Nanobody variants against bacterial macrophage migration inhibitory factor

An arginine projects from a helix of the target, a bacterial macrophage migration inhibitory factor (MIF), into a site made of helices, loops and neighboring strands. This review compares variants of a nanobody modelled against that site. All structures and outcomes here come from computational prediction rather than measurement, and real binding may differ.

Target sequence: MSYLVFCTFDLKNATSQDYQNAYADLANIGLKKVVVNNSGAQVVIPTTAAMGAFNGSDASAVCTDIRSRVQATFAKRGFKSEIFVVTGGDWAWASGAT

Starting nanobody: EVQLVESGGGVVQPGGSLRLSCAASGFEISDANNYWYRQAAGIERELIASIFTDGDIFYVDSVKGRFTISRDNSENTMYLQMNSLRAEDTGLYYCTAYERTKGDFSGVTTNDYWGQGTLVTVSS

This is the structural model for those sequences.
Amino acid sequence: MSYLVFCTFDLKNATSQDYQNAYADLANIGLKKVVVNNSGAQVVIPTTAAMGAFNGSDASAVCTDIRSRVQATFAKRGFKSEIFVVTGGDWAWASGAT
Amino acid sequence: EVQLVESGGGVVQPGGSLRLSCAASGFEISDANNYWYRQAAGIERELIASIFTDGDIFYVDSVKGRFTISRDNSENTMYLQMNSLRAEDTGLYYCTAYERTKGDFSGVTTNDYWGQGTLVTVSS
């Protein structure tokens, strides 16, 4: 079953290049800053966040698995970070602006 | 058809060693980020080791210095060498692989592969 994983994070004492590297590394594990809506348009997720969809047995297992992958990826770079991950089935997302 | 097949699990005494194998088919293991997870009875499985497409490696603290992840691209196989085993290392060990998909965002990640697991029992 498919589960949406939404991840937000802060990097401590980080440069703009560190955030660029973080987004690239997260994309390499399936968590993307830029996503495509149903009409094919690209949407940039606001704030320091990335998301992706993953198959798994339940939301809790997927959440734990992907959180661990984010931790491993950031640790590889030597980042000091705070990470928050939300996971759910039967998911939807939307974007908007004012 | 994509498959990951773990092998090499068994029963060992504390302080012993085991080498786990994860044979991949249907994709090139060198094109994927590869992970080992373990699951003890009654708890959520935990990531313990990673080897990335660029060859960089990560271990959680509980296995650092005792476990070594590696891969052999010519055999399309990932390995976990486990030394100085302890009772708390008992569990079902899974290999996984994530193969990056260029430009694909369909809402389902089809490149996240899991093996069925191999059992490691450390008992005195």

Residues are numbered sequentially along each chain, not by an antibody scheme. The arginine is the target's Arg69, and at the start the nanobody surrounds it with Tyr35, Tyr37, Leu47 and Asp112. Farther along the helix, CDR2 meets target Ala72, Thr73, Ala75 and Lys76, while CDR3 reaches from target Asn28 to the strand around Ala53. Each variant is made from the incumbent, the best design so far, and is compared with it.

The first variant combines Tyr35 to Ala in CDR1 with Tyr98 to Phe in CDR3. Tyr35 rests against target Arg69, while Tyr98 lies over target Asn28, Ile29 and Gly30 and hydrogen bonds to the Gly30 backbone. The pair ranks lower than the starting design and is dropped. The model cannot place this nanobody reliably. Losing the ring at one position or the hydroxyl at the other could be responsible, and the variant does not separate them.

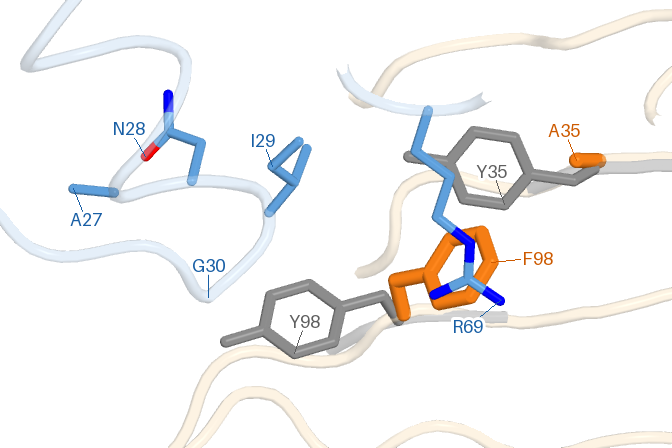
Tyr35 to Ala and Tyr98 to Phe, overlaid on the earlier pose, with old side chains in gray, new ones in orange and target residues, including Asn28, Ile29, Gly30 and Arg69, in blue. These views use one predicted model apiece and draw its polar contacts as dashes; the description keeps to bonds found in a majority of the models.

Tyr35 to Ser, made alone, replaces the ring against target Arg69 with a small side chain that still has a hydroxyl. It is predicted to diminish binding. No dependable pose emerges, but a hydroxyl on so short a stalk probably cannot substitute for an aromatic surface beside the arginine.

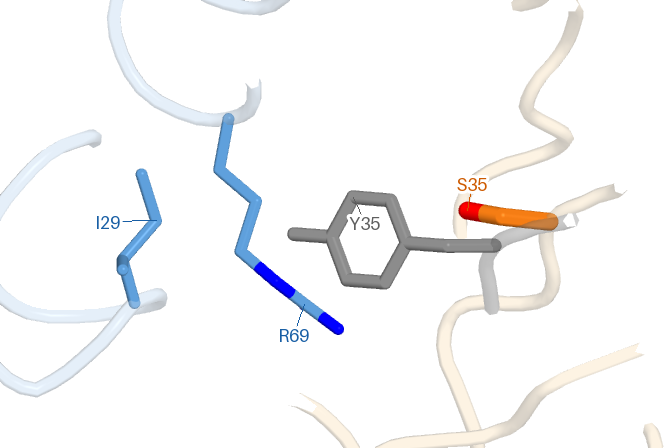
Tyr35 to Ser, near target Ile29 and Arg69.

In CDR2, Phe52 to Leu alters a residue that covers target Ala72, Thr73 and Lys76. The variant is inferior by the score, and its position on the target is uncertain. Leucine remains hydrophobic, so the size and flat shape of phenylalanine may be what suits this patch of helix.

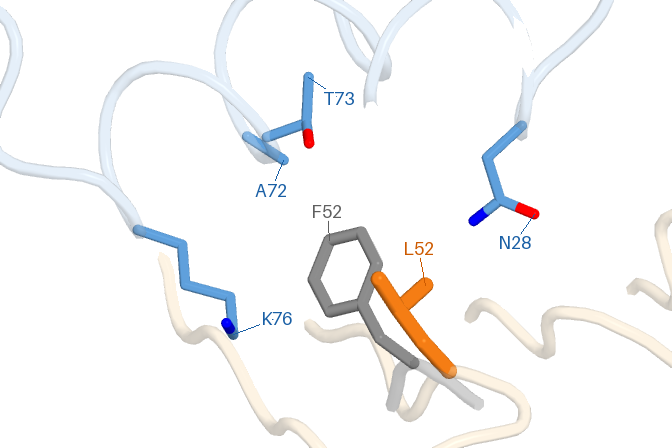
Phe52 to Leu, with target Asn28, Ala72, Thr73 and Lys76.

Phe58 to Val shrinks another CDR2 ring, one that touches target Ala72 and Ala75. This variant ranks higher and becomes the incumbent, so Val58 is carried forward. Valine keeps the contact with Ala72 and meets target Lys76 in place of Ala75. Elsewhere, nanobody Glu44 loses its hydrogen bond to target Ser60, Tyr98 its packing against target Asn28, and Thr109 its backbone pairing with target Ala53. A compact side chain may sit more comfortably against the helix, although the contacts alone do not explain the gain.

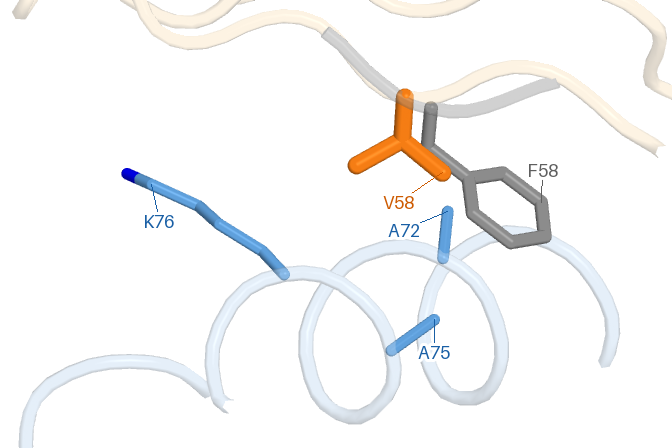
Phe58 to Val, beside target Ala72, Ala75 and Lys76.

Asn111 to Asp puts a negative charge at a CDR3 position with no persistent target contact. By the model, the result is less likely to bind. The aspartate finds no lasting partner either, and nanobody Leu47 no longer touches target Arg69. An extra charge beside the nanobody's Asp112 might disturb the loop, but the cause is unclear.

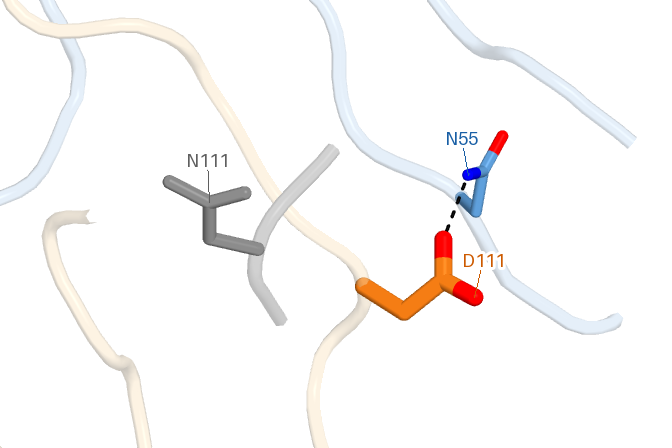
Asn111 to Asp, near target Asn55.

Asp54 to Tyr exchanges a CDR2 carboxylate, which forms a salt bridge with target Lys76, for a large neutral ring. The variant ranks far lower, and the model settles on no trustworthy arrangement. Loss of the charge pair is a likely cause, with the added bulk perhaps contributing.

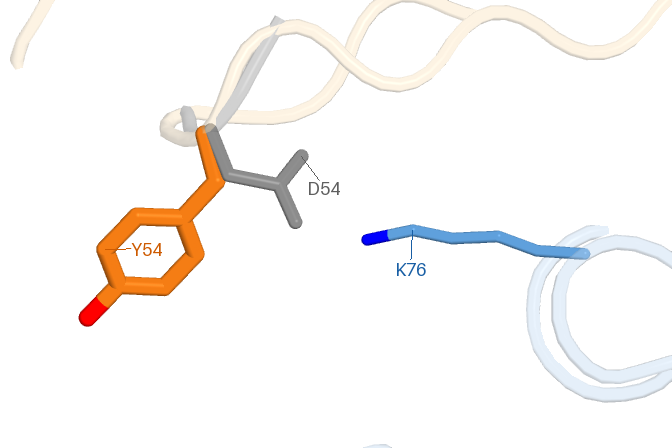
Asp54 to Tyr, overlaid on the earlier pose beside target Lys76.

Phe52 to Trp enlarges the ring that lies on target Ala72, Thr73 and Lys76. The mutation is predicted to diminish binding. Tryptophan keeps those neighbors and also reaches target Ile29, but nanobody Val58 loses its contact with Ala72, so the larger ring may gain its reach at a neighbor's expense. With leucine also ranking lower, phenylalanine appears to be the best fit of those tried.

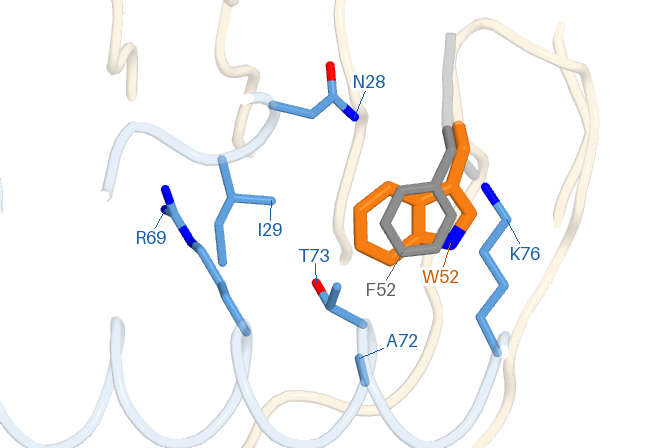
Phe52 to Trp, among target residues including Ile29, Ala72, Thr73 and Lys76.

Asp56 to Gln changes a CDR2 residue that both leans on target Lys76 and forms a salt bridge with it. By the score, this variant is far inferior. It has no reliable pose to inspect. Glutamine can hydrogen bond but carries no charge, which suggests, together with the result at position 54, that the lysine is best met by acidic side chains.

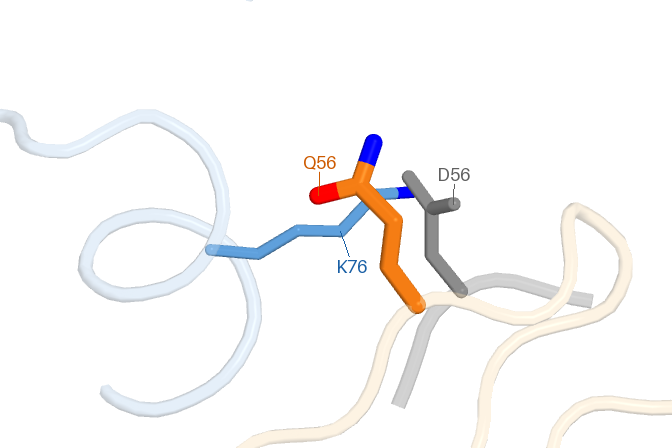
Asp56 to Gln, beside target Lys76.

Asp112 to Arg reverses a charge in CDR3. In the incumbent, this aspartate forms a salt bridge with target Arg69 and touches target Phe54. The model rates the variant much less likely to bind and cannot dock it convincingly. Presumably the lost attraction is compounded by placing one arginine next to another.

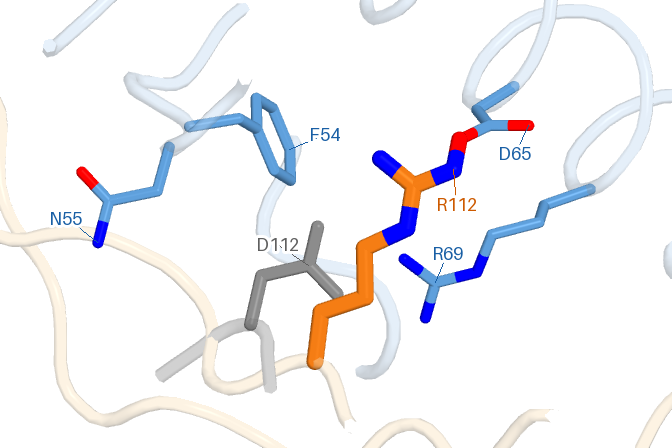
Asp112 to Arg, with target Phe54, Asn55, Asp65 and Arg69.

Tyr35 to Ala now appears alone, on the Val58 background, cutting the side chain against target Arg69 down to a methyl group. It ranks far below the incumbent, with no well-defined complex. Removing this ring is therefore costly even with nanobody Tyr98 intact, probably because the arginine loses a packing surface. The effect of Tyr98 to Phe by itself remains unknown.

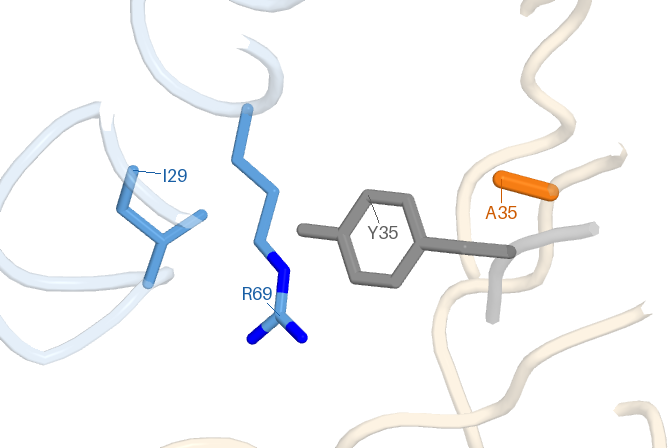
Tyr35 to Ala, near target Ile29 and Arg69.

Phe105 to Leu affects a CDR3 ring that, in the incumbent, lies against target Leu4, Val35, Met51 and Gly52. The ranking is essentially unchanged, and the incumbent keeps its phenylalanine. Leucine makes no consistent contact with the target, so the ring's packing in this arrangement seems to contribute little. A residue can have many neighbors without mattering much to the prediction.

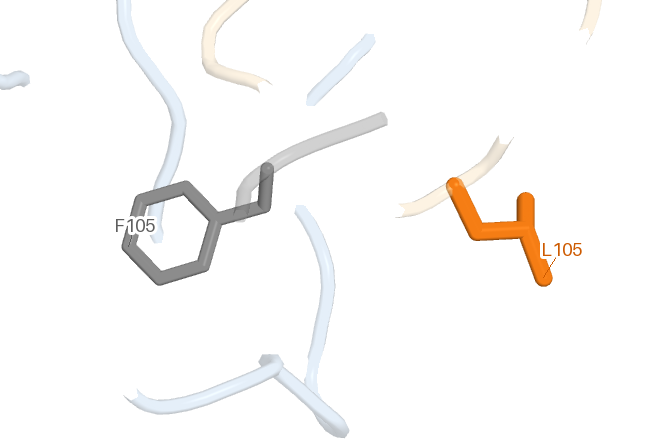
Phe105 to Leu, with the earlier nanobody overlaid on the new pose and no target residue near enough to draw.

Tyr35 to Gln offers target Arg69 a flexible amide in place of the ring it touches. A large drop in binding is predicted, and the nanobody's placement is unresolved. Glutamine reaches farther than alanine or serine, yet all three rank below tyrosine, which points to the broad aromatic side chain as the useful feature.

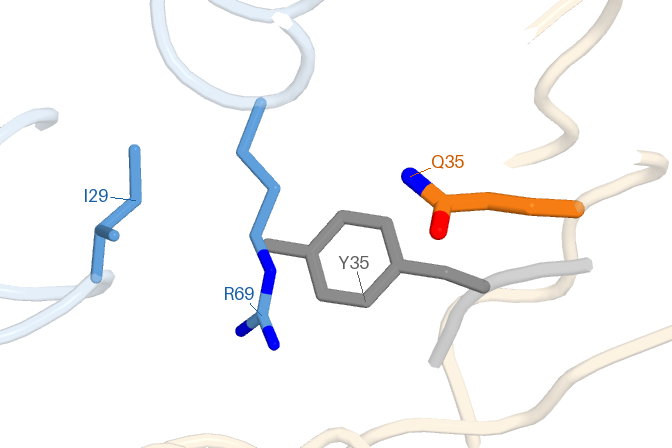
Tyr35 to Gln, near target Ile29 and Arg69.

Asp112 to Trp puts a bulky neutral ring where the carboxylate meets target Arg69 and Phe54. This variant is much inferior by the score and yields no credible pose. Since tryptophan adds no positive charge, repulsion is apparently not needed for a large penalty here. The missing salt bridge, possibly with crowding, could account for it.

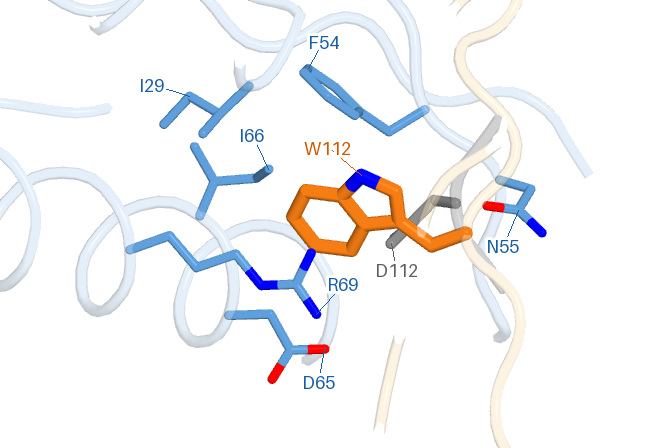
Asp112 to Trp, among target residues including Phe54, Asp65, Ile66 and Arg69.

Arg100 to Val shortens a CDR3 side chain that touches target Asn28 and hydrogen bonds to it. The mutation is predicted to boost binding, and Val100 joins Val58 in the incumbent. Valine gives up the hydrogen bond but stays against Asn28, and nanobody Tyr98 regains its own contact with that residue. An exposed hydrogen bond often gains little over one made with water, so a less flexible, uncharged side chain that lets Tyr98 settle may be the better trade.

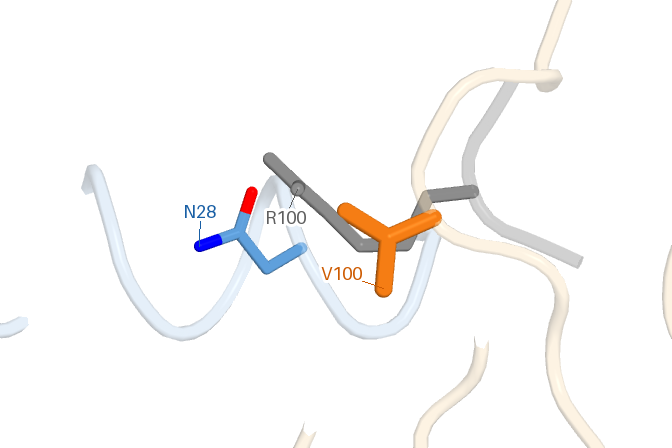
Arg100 to Val, beside target Asn28.

Asp112 to Phe replaces the acidic partner of target Arg69 with a ring, at a position that also touches target Phe54. It ranks far lower than the new incumbent. The phenylalanine nestles against target Phe54, Ile66 and Arg69, and its backbone hydrogen bonds to target Asn55. Other contacts shift too. Nanobody Thr110 gains backbone pairing with target Ala53, for example, while Tyr37 loses its hydrogen bond to the backbone of target Asp65 and Val100 leaves target Asn28. The new contacts apparently cannot repay these losses and that of the salt bridge.

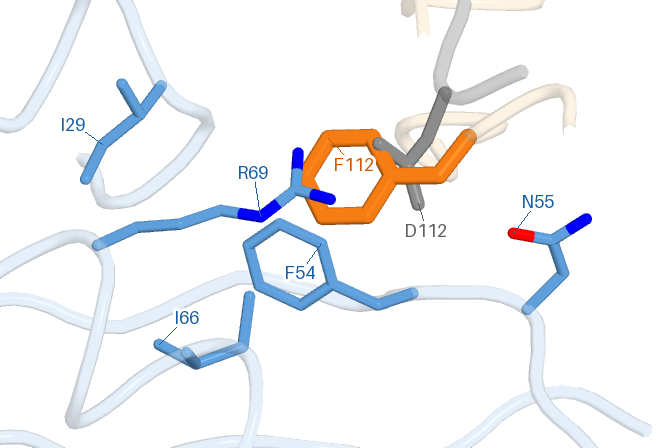
Asp112 to Phe, with target Ile29, Phe54, Asn55, Ile66 and Arg69.

Asp112 to Leu sets a nonpolar side chain, branched much like aspartate, at the same spot by target Arg69 and Phe54. Binding is far less likely by the model, which finds no secure placement. Four different replacements now carry large penalties, and their simplest shared explanation is the loss of negative charge next to Arg69.

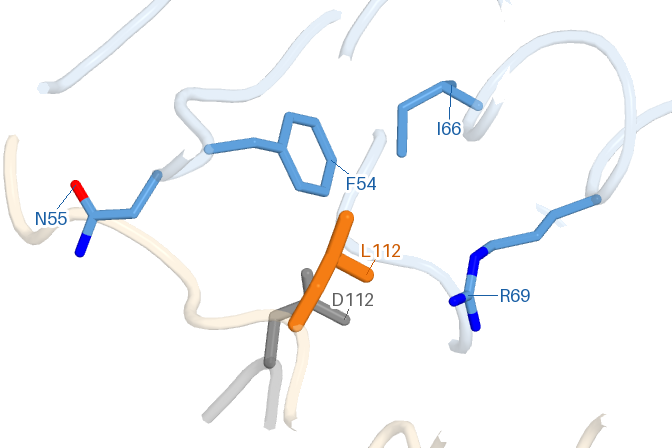
Asp112 to Leu, with target Phe54, Asn55, Ile66 and Arg69.

Lys102 to Glu and Gly107 to Leu come together in CDR3. Lys102 has no regular partner on the target, and Gly107 only grazes target Ala53. The variant is superior by the score, and both mutations pass into the incumbent. Leu107 fits against target Leu4, Met51, Gly52, Trp91 and Trp93, and its backbone pairs with that of Ala53. Nearby, nanobody Asp104 gains a salt bridge with target Lys32, the backbone of nanobody Ser106 hydrogen bonds to the same lysine, and Phe105 reaches target Gln42. Covering a hydrophobic patch with leucine is a plausible reason for the gain. Glu102 holds no lasting contact, but its charge could influence the loop, so neither mutation can take the credit alone.

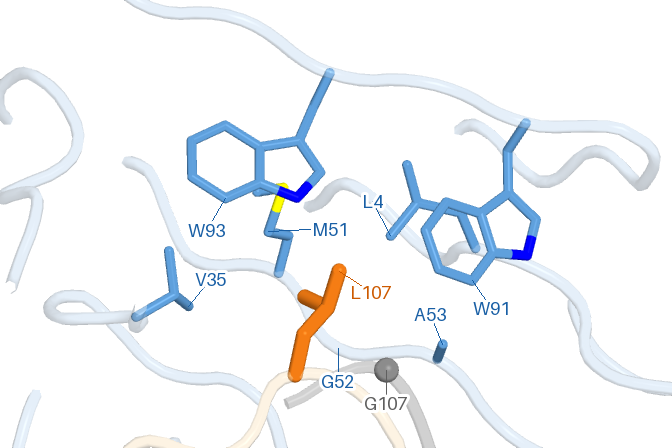
Gly107 to Leu, with the earlier nanobody overlaid on the new pose, among target residues including Leu4, Met51, Ala53, Trp91 and Trp93.

Ser50 to Tyr enlarges a CDR2 residue that just brushes target Ala72. It is predicted to diminish binding sharply, and no clear pose results. There is probably too little room for a ring between the nanobody and the helix here, so a light contact need not mean that there is space to fill.

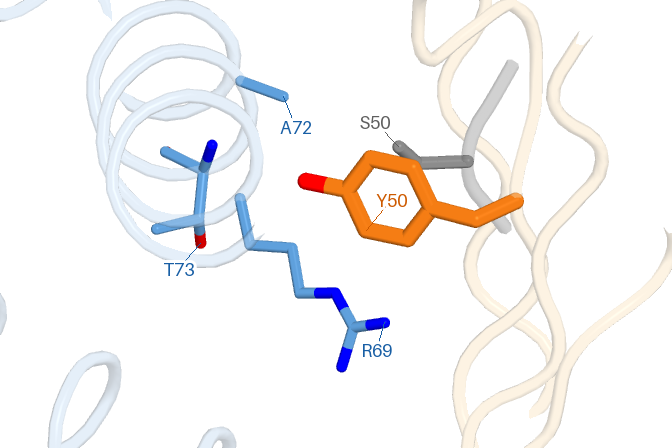
Ser50 to Tyr, facing target Arg69, Ala72 and Thr73.

Val100 to Leu lengthens the nonpolar side chain that rests on target Asn28. The two designs rank about level, and valine stays. Leucine touches the same residue, suggesting that either modest aliphatic side chain serves at this position.

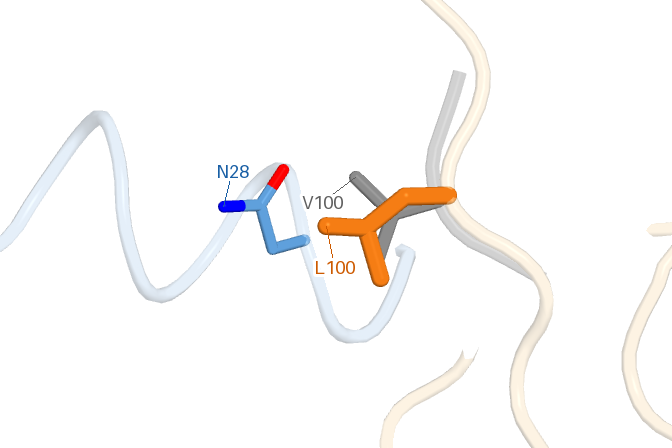
Val100 to Leu, beside target Asn28.

The best design overall carries Phe58 to Val, Arg100 to Val, Lys102 to Glu and Gly107 to Leu. It ranks far higher than the starting nanobody, and its interface is predicted with confidence.

Final nanobody: EVQLVESGGGVVQPGGSLRLSCAASGFEISDANNYWYRQAAGIERELIASIFTDGDIVYVDSVKGRFTISRDNSENTMYLQMNSLRAEDTGLYYCTAYEVTEGDFSLVTTNDYWGQGTLVTVSS

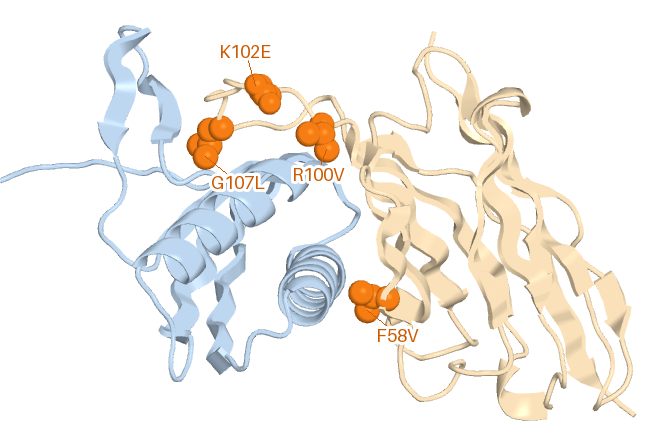
The whole final complex, with the target in pale blue, the nanobody in pale orange and the side chains that differ from the start as orange spheres.

The predictions favor a binder that answers the positive charges on the target's helix with acids and flanks them with aromatic rings. For target Arg69, that means Asp112 and Tyr35 on the nanobody. For target Lys76, it means Asp54 and Asp56, with Phe52 and a compact Val58 alongside. The nanobody's framework residues Tyr37, Glu44, Arg45, Leu47 and Trp114 also contact the target from Ser60 to Arg69, though no variant tests them.

In CDR3, the predictions favor valine or leucine at position 100 against target Asn28. They also favor Leu107, tested only together with Glu102, on the hydrophobic patch formed by target Leu4, Met51, Trp91 and Trp93. Position 105 tolerated leucine before that pair was added. The changes to avoid, by the model, are removing the acid at nanobody position 54, 56 or 112, removing the ring at 35, making Phe52 smaller or larger, putting a bulky ring at 50, and adding an aspartate at 111. In particular, extra hydrophobic contact at position 112 is not predicted to replace the salt bridge to target Arg69.